Designing a minibinder against a Rhizobium RelE/ParE family toxin

The target is a type II toxin-antitoxin system toxin of the RelE/ParE family: MKLRYTQRAAHELDEISLYFLDHNPRAGEDFFAALDLLFSHLKIMPALGRSTKVANVRVLVVPRYPYRIFYLAEANTISILSVFHTARDPGTAPAD

The starting design is a helical minibinder of 71 residues: SIEEIKKLYDETIDEIEEFKSDPKLRTKEAYEKLVKKAEEVIKKLQAENADLDMIIDLVILVDDLEEKYGQ

Here is the predicted structure of the unmutated complex.
Amino acid sequence: MKLRYTQRAAHELDEISLYFLDHNPRAGEDFFAALDLLFSHLKIMPALGRSTKVANVRVLVVPRYPYRIFYLAEANTISILSVFHTARDPGTAPAD
Amino acid sequence: SIEEIKKLYDETIDEIEEFKSDPKLRTKEAYEKLVKKAEEVIKKLQAENADLDMIIDLVILVDDLEEKYGQ
């Protein structure tokens, strides 16, 4: 099982990395370690996340972090489509 | 045509935002129709190899609808 990132997901992860470096580098290290572990489980269990209304697109919550991972699960490939922040500080959330 | 699909995409985005902003529009019937329309637009965008960012944005919006209003 191969895992790849879309250009969008890679940019989102870069932005998340920069945010943590600026605000809390230690928390960033813990987050990306948690993410690495989660992706290793995803390669073994592609159906780990819940299904969406779109075929083969699933969403996974990062435990203890306010992020969701949208991914495409295909026969031999997992494509990480987006890493989305589910909540922000009050006043920064766009539609809530 | 791609122009028709992009028009439907824009309409669907606008309808989702109206649904989220106006409690009077939040009926079970309106929710179901909106999700079905969004799914059809996603399928059409995929068939036309449309910009992946458009497809992902709509997928995220549909997931948010289901999370908040899927009862």

Binder helix 3 lies across the target's strands, placing I56, V59 and I60 on a hydrophobic patch formed by target V54, F70, L81 and F84. Its acidic side chains meet target R8, R50, K53 and R68 around that patch, while helix 2 touches the loop carrying target K53 and V54. All structures and effects on binding described here are computed, not measured. Each round makes replacements in the parent sequence, meaning the best design so far.

Round 1. After V59T and I60Q in helix 3, the binder shows a predicted loss in affinity relative to the parent sequence. V59 originally rests on target V54 and F70, and I60 on target F70 and F84, but the variant cannot be placed reliably. Polar groups are costly to bury, which probably explains the loss, though either replacement could be responsible. Both are dropped.

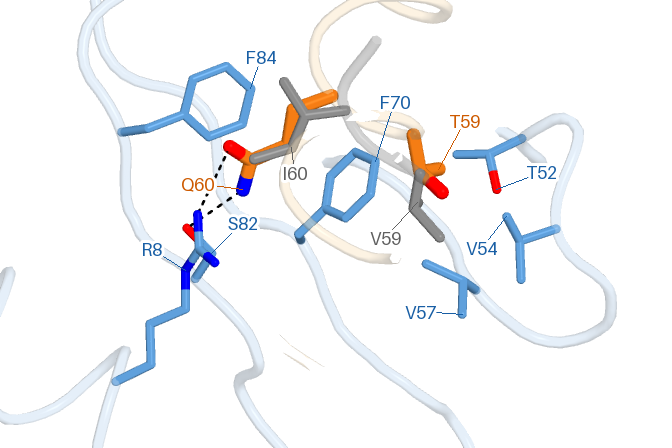
Binder I60Q and V59T near target V54, F70 and F84, with old side chains in gray, new ones in orange and target residues in blue. These views use one predicted model apiece and draw its polar contacts as dashes; the discussion ignores those that don't recur across predictions.

Round 2. Introduced together, K20L in helix 1 and D53E in helix 3 are predicted to be neutral for binding. Position 20 stays clear of the target. D53 has a salt bridge and a backbone hydrogen bond with target R8, whereas the longer E53 lies against target T6. The binder shifts and its D64 pairs with target R68, perhaps compensating. The parent sequence stands.

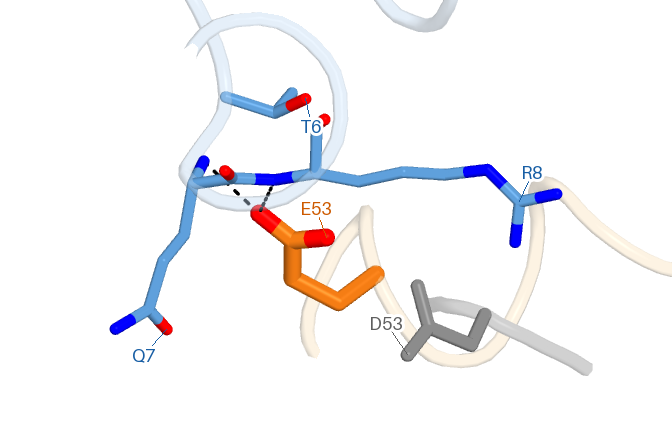
Binder D53E beside target T6, Q7 and R8.

Round 3. With I60W and D63N in helix 3, modelled binding underperforms the parent sequence. I60 sits on target F70 and F84, while D63 touches F70 and forms salt bridges with target R50 and R68. The variant has no dependable docking position. Tryptophan may be too bulky, and asparagine lacks the charge those arginines attract. Neither is kept.

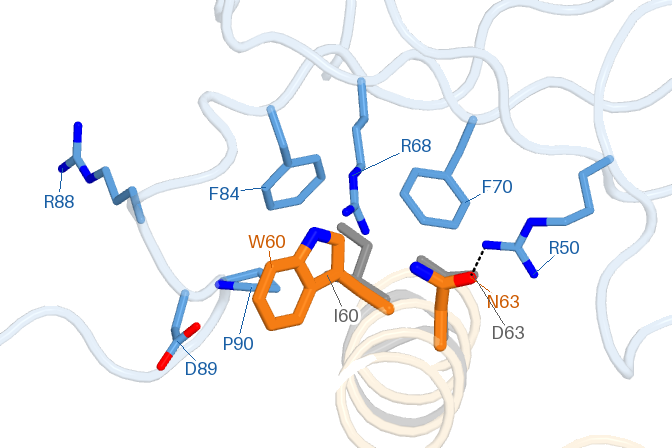
Binder I60W and D63N near target R50, R68, F70 and F84.

Round 4. After L52E, D57K, L61Y and D64E, all in helix 3, the binder shows a predicted gain in affinity. E52 keeps leucine's contact with target T6 and adds a salt bridge to target R4. Position 57 gives up its salt bridge with target R8 and lies against target G91. Positions 61 and 64, previously without steady contacts, now both meet target P90, and Y61 also packs against G91 and hydrogen-bonds to its backbone. The wider footprint plausibly outweighs the lost bridge and a new approach of binder E17 to the like-charged target D89. All four carry forward, with the credit undivided.

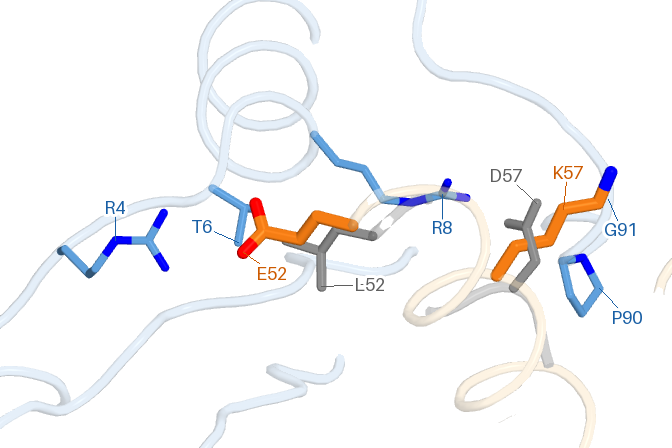
Binder L52E and D57K with target R4, T6, R8, P90 and G91.

Round 5. Introduced into helix 3, L58K and E66F are a predicted setback for binding. L58 has no lasting target contact, while E66 lies against target K53. The variant yields no trustworthy pose to inspect. Removing an acid beside that lysine could matter, as could losing a leucine that may support the fold. The parent sequence is retained.

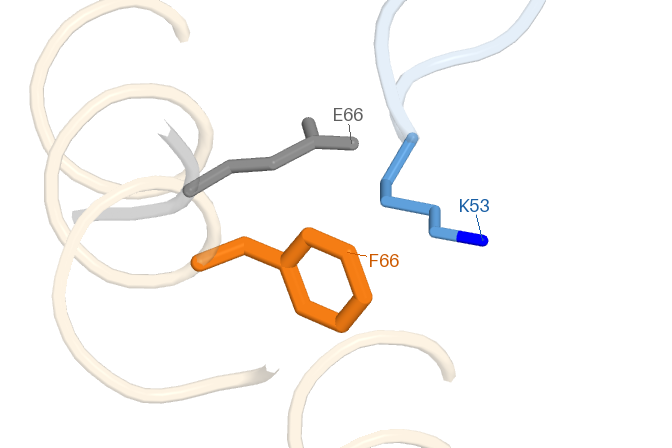
Binder E66F beside target K53.

Round 6. With E39A in helix 2 and V59I in helix 3, predicted binding outperforms the parent sequence. E39 presses against target K53, which the small alanine only grazes. I59 retains valine's contacts with target V54 and V57 and also reaches F70. An extra methyl group filling the hydrophobic patch is a reasonable explanation, although the alanine may contribute. Both enter the parent sequence.

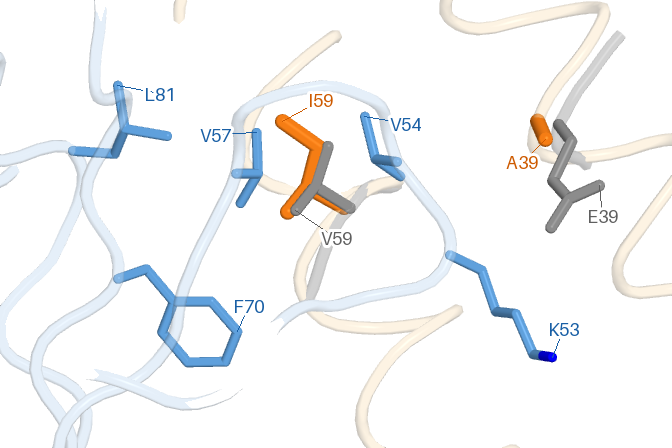
Binder V59I and E39A with target K53, V54, V57 and F70.

Round 7. After K36N and E48A in helix 2, predicted affinity is on a par with the parent sequence. Neither position engages the target steadily before or after, consistent with the lack of effect. Neither replacement is adopted.

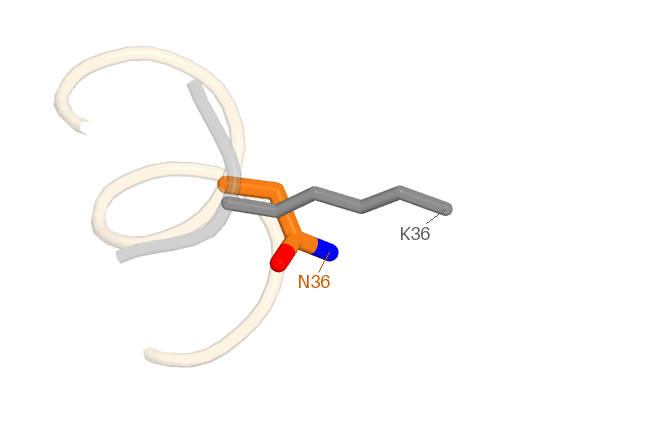
Binder K36N, with no target residue close enough to draw.

Round 8. Introduced together, K36N in helix 2 and E66F in helix 3 are a large predicted setback. Position 36 remains out of contact, but the binder docks differently, and position 66 moves from target K53 to target Q7. Since K36N appeared harmless in round 7, suspicion falls on F66 in this background, or on the combination. Both are discarded.

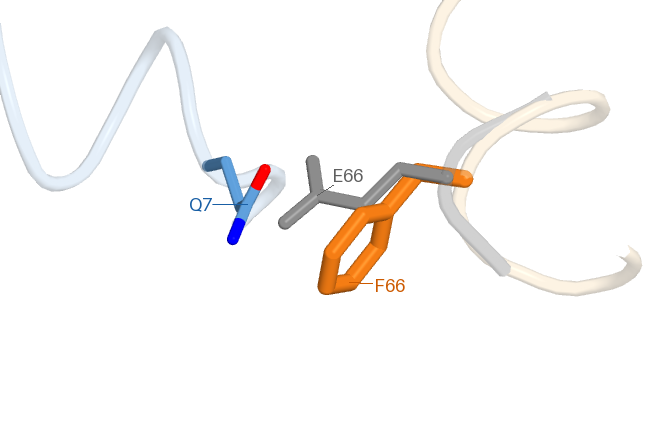
Binder E66F near target Q7, with the parent binder superimposed on the variant's pose.

Round 9. The variant with E17D, K36N and L58K, one in each helix, outperforms the parent sequence in predicted binding. Shortening residue 17 withdraws its negative charge from target D89, and K58 just brushes target D96. N36 now hydrogen-bonds to target K53, binder E32 forms a salt bridge with that lysine, and binder A39 settles against K53 and V54. Meanwhile binder K20 loses a salt bridge to target D89, V35 loosens from target K53, and K57 leaves target G91. Less repulsion and a better hold on K53 may explain the net gain. All three carry forward.

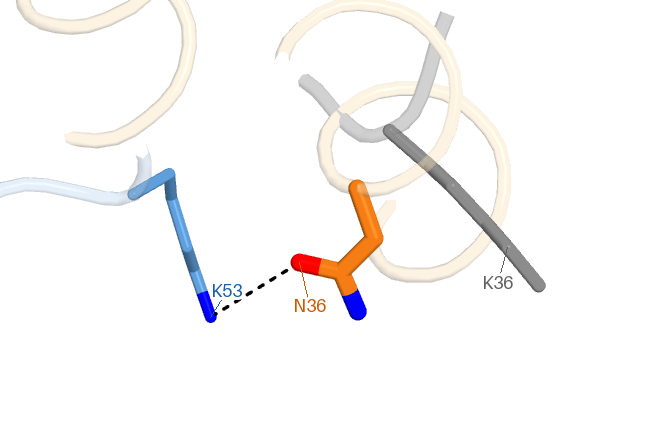
Binder K36N beside target K53.

Round 10. After K6I and Y9F in helix 1, the binder shows predicted parity with the parent sequence. Position 6 loses a marginal touch on target D96, and position 9 stays off the interface. The salt bridge from binder E32 to target K53 also disappears, apparently at little cost. The parent sequence is unchanged.

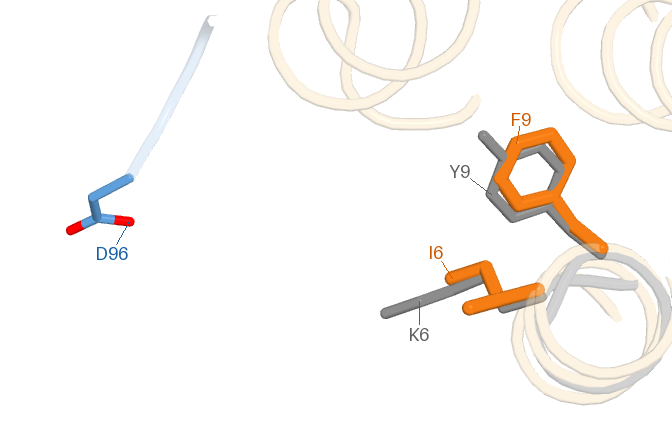
Binder K6I and Y9F, shown with target D96.

Round 11. Introduced into helix 3, K58Y and E64S are predicted to set binding back. Locally both look reasonable: Y58 trades a faint contact with target D96 for packing on P94, and S64 rests on target P90 without the charge E64 holds near target D89. In helix 2, however, V35 regains target K53 while N36 loses its hydrogen bond there and A39 leaves target K53 and V54. These distant losses may outweigh the local gains. The pair is dropped.

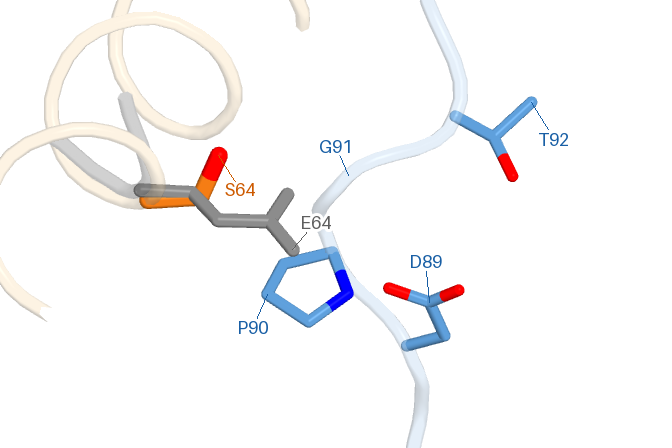
Binder E64S beside target D89, P90, G91 and T92.

Round 12. With V35I in helix 2 and E66F in helix 3, modelled binding outperforms the parent sequence. I35 packs against target K53, which valine hardly reaches, and F66 takes over glutamate's contact with it. Lysine has a long hydrocarbon stem that suits nonpolar neighbours. E66F accompanied losses in rounds 5 and 8, so its value seems to depend on context, perhaps on I35 or on polar partners already being in place for the lysine's tip. Both are kept.

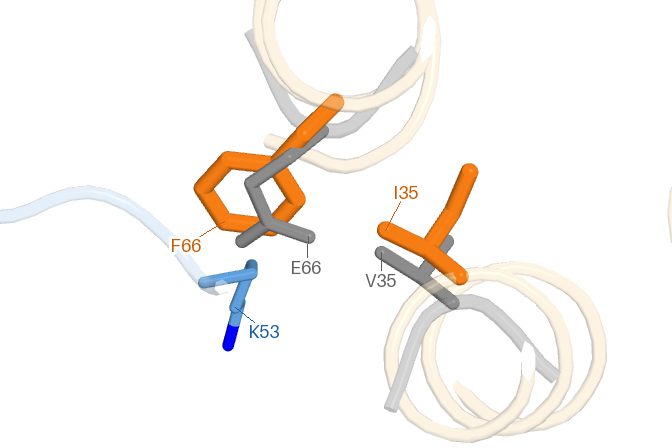
Binder E66F and V35I around target K53.

Round 13. After F19L in helix 1 and E48A in helix 2, the binder shows a predicted gain in affinity. Neither position makes steady contact with the target in either form, so the contacts offer no explanation. An effect on the binder's own fold is possible. Both join the parent sequence.

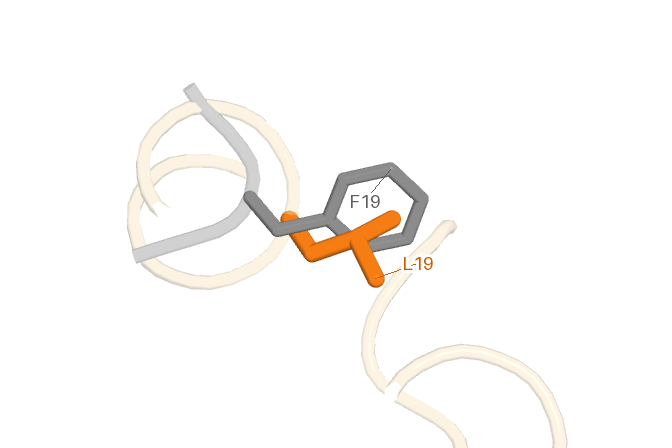
Binder F19L, with no target residue within drawing range.

Round 14. Introduced together, I5L in helix 1 and K43S in helix 2 are a large setback for predicted binding. Neither original residue engages the target, and L5 does not either. S43 hydrogen-bonds to target R8, but in a different pose, so this bond is not simply an addition to the old interface. Why the binder moves is unclear, and both are rejected.

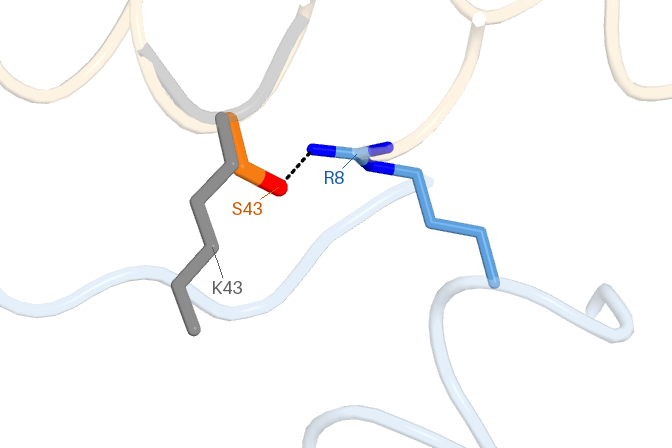
Binder K43S near target R8, with the parent binder overlaid on the variant's pose.

Round 15. With E52I, K57E, E64Q and F66I in helix 3, predicted binding falls far below the parent sequence. I52 loses the salt bridge to target R4 and the contact with T6, only grazing L81. K57 lies against target R8 despite their like charges, yet E57 merely skims R8 and the P90 to T92 loop, and binder D53 loses its bridge to R8. Q64 sheds the charge near target D89, stays on P90 and hydrogen-bonds to the backbone of R88, while I66 remains on target K53. The lost salt bridges are the likeliest cause. None of the four is kept.

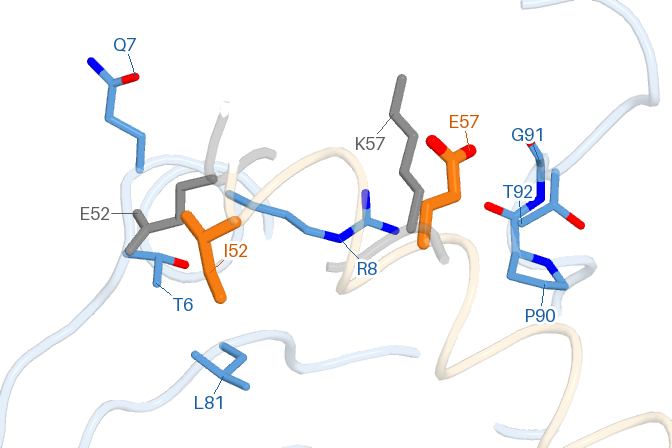
Binder K57E and E52I with target T6, R8, L81 and P90 to T92.

Round 16. After E3P and Y9F in helix 1 and E40S in helix 2, predicted affinity matches the parent sequence. All three positions remain off the interface. Elsewhere, binder K57 and K58 meet target P94 and binder E67 meets target R50, while N36 loses its hydrogen bond to target K53. These shifts may cancel, and the parent sequence stands.

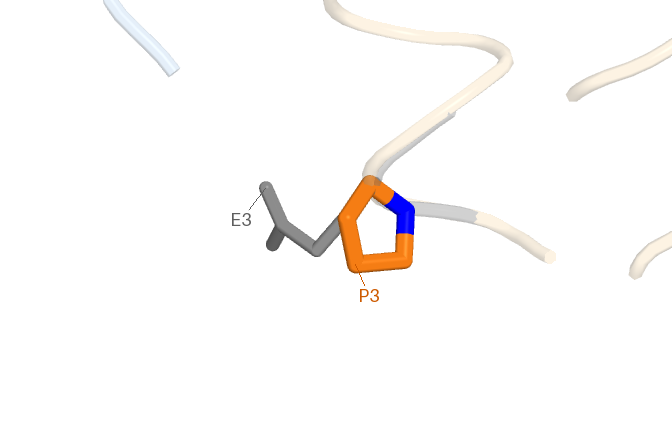
Binder E3P, with no target residue near enough to show.

Round 17. Introduced together, Y9F in helix 1 and Q46K in helix 2 are a neutral change for predicted binding. Position 9 again has no steady partner. Position 46 exchanges a glancing contact with target V54 for equally light ones with A55 and L72, probably too peripheral to matter. Neither is adopted.

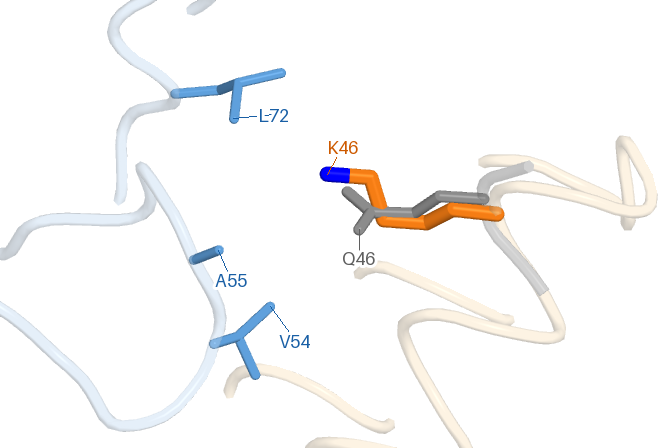
Binder Q46K near target V54, A55 and L72.

Round 18. With Y31F and Q46K in helix 2, modelled binding parallels the parent sequence. Position 31 stays away from the target, and position 46 goes from brushing target V54 to brushing L72. Binder I35 packs on target K53 and K57 on target P94, possibly offsetting the loss of the N36 hydrogen bond to K53. The parent sequence is retained.

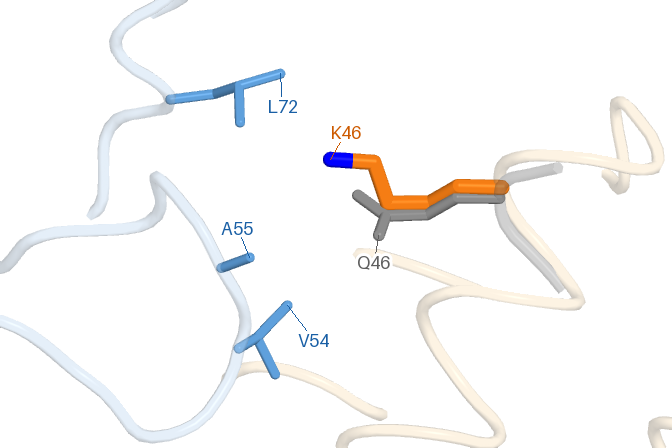
Binder Q46K, shown with target V54, A55 and L72.

The best design overall comes from round 13 and combines the replacements of rounds 4, 6, 9, 12 and 13. Its interface is modelled with confidence, and its predicted binding is far better than that of the starting design.

Its sequence is: SIEEIKKLYDETIDEIDELKSDPKLRTKEAYEKLINKAAEVIKKLQAANADEDMIIKKIIYVDELFEKYGQ

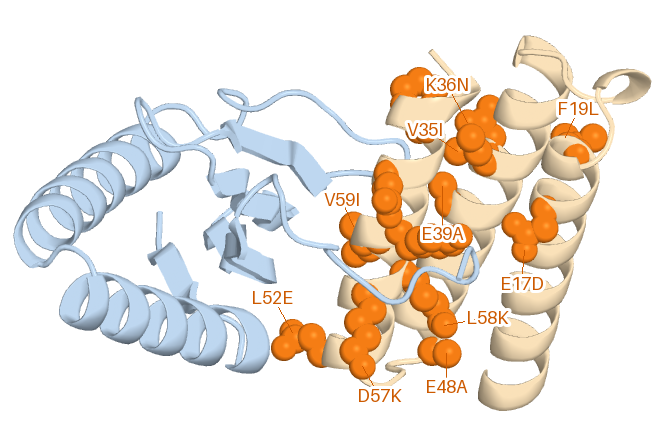
The final complex, with the target in pale blue, the binder in pale orange and side chains that differ from the start as orange spheres.

For this target, the predictions favor a hydrophobic centre on helix 3: binder I56 against target T6, R8 and L81, I59 against V54, V57 and F70, and I60 against F70, F84 and P90. Around it they favor acids facing arginines, with binder E52 at target R4, D53 at R8, D63 at R50, and E67 at R50 and R68. Target K53 appears to suit mixed company: polar partners at binder positions 32 and 36, a small residue at 39, and nonpolar ones at 35 and 66. Binder A39 and I42 cover target V54, while Y61 extends the interface to target A93 and P94, and E64 to P90.

The predictions argue against polar residues at binder positions 59 and 60, excess bulk at 60, and removing the acids at 52 and 63, although each was tested only alongside other replacements. They also caution against judging a residue by charge alone, since variants that remove the like-charge contacts of binder K57 or E64 do worse, or assuming that a replacement such as E66F behaves alike in every background.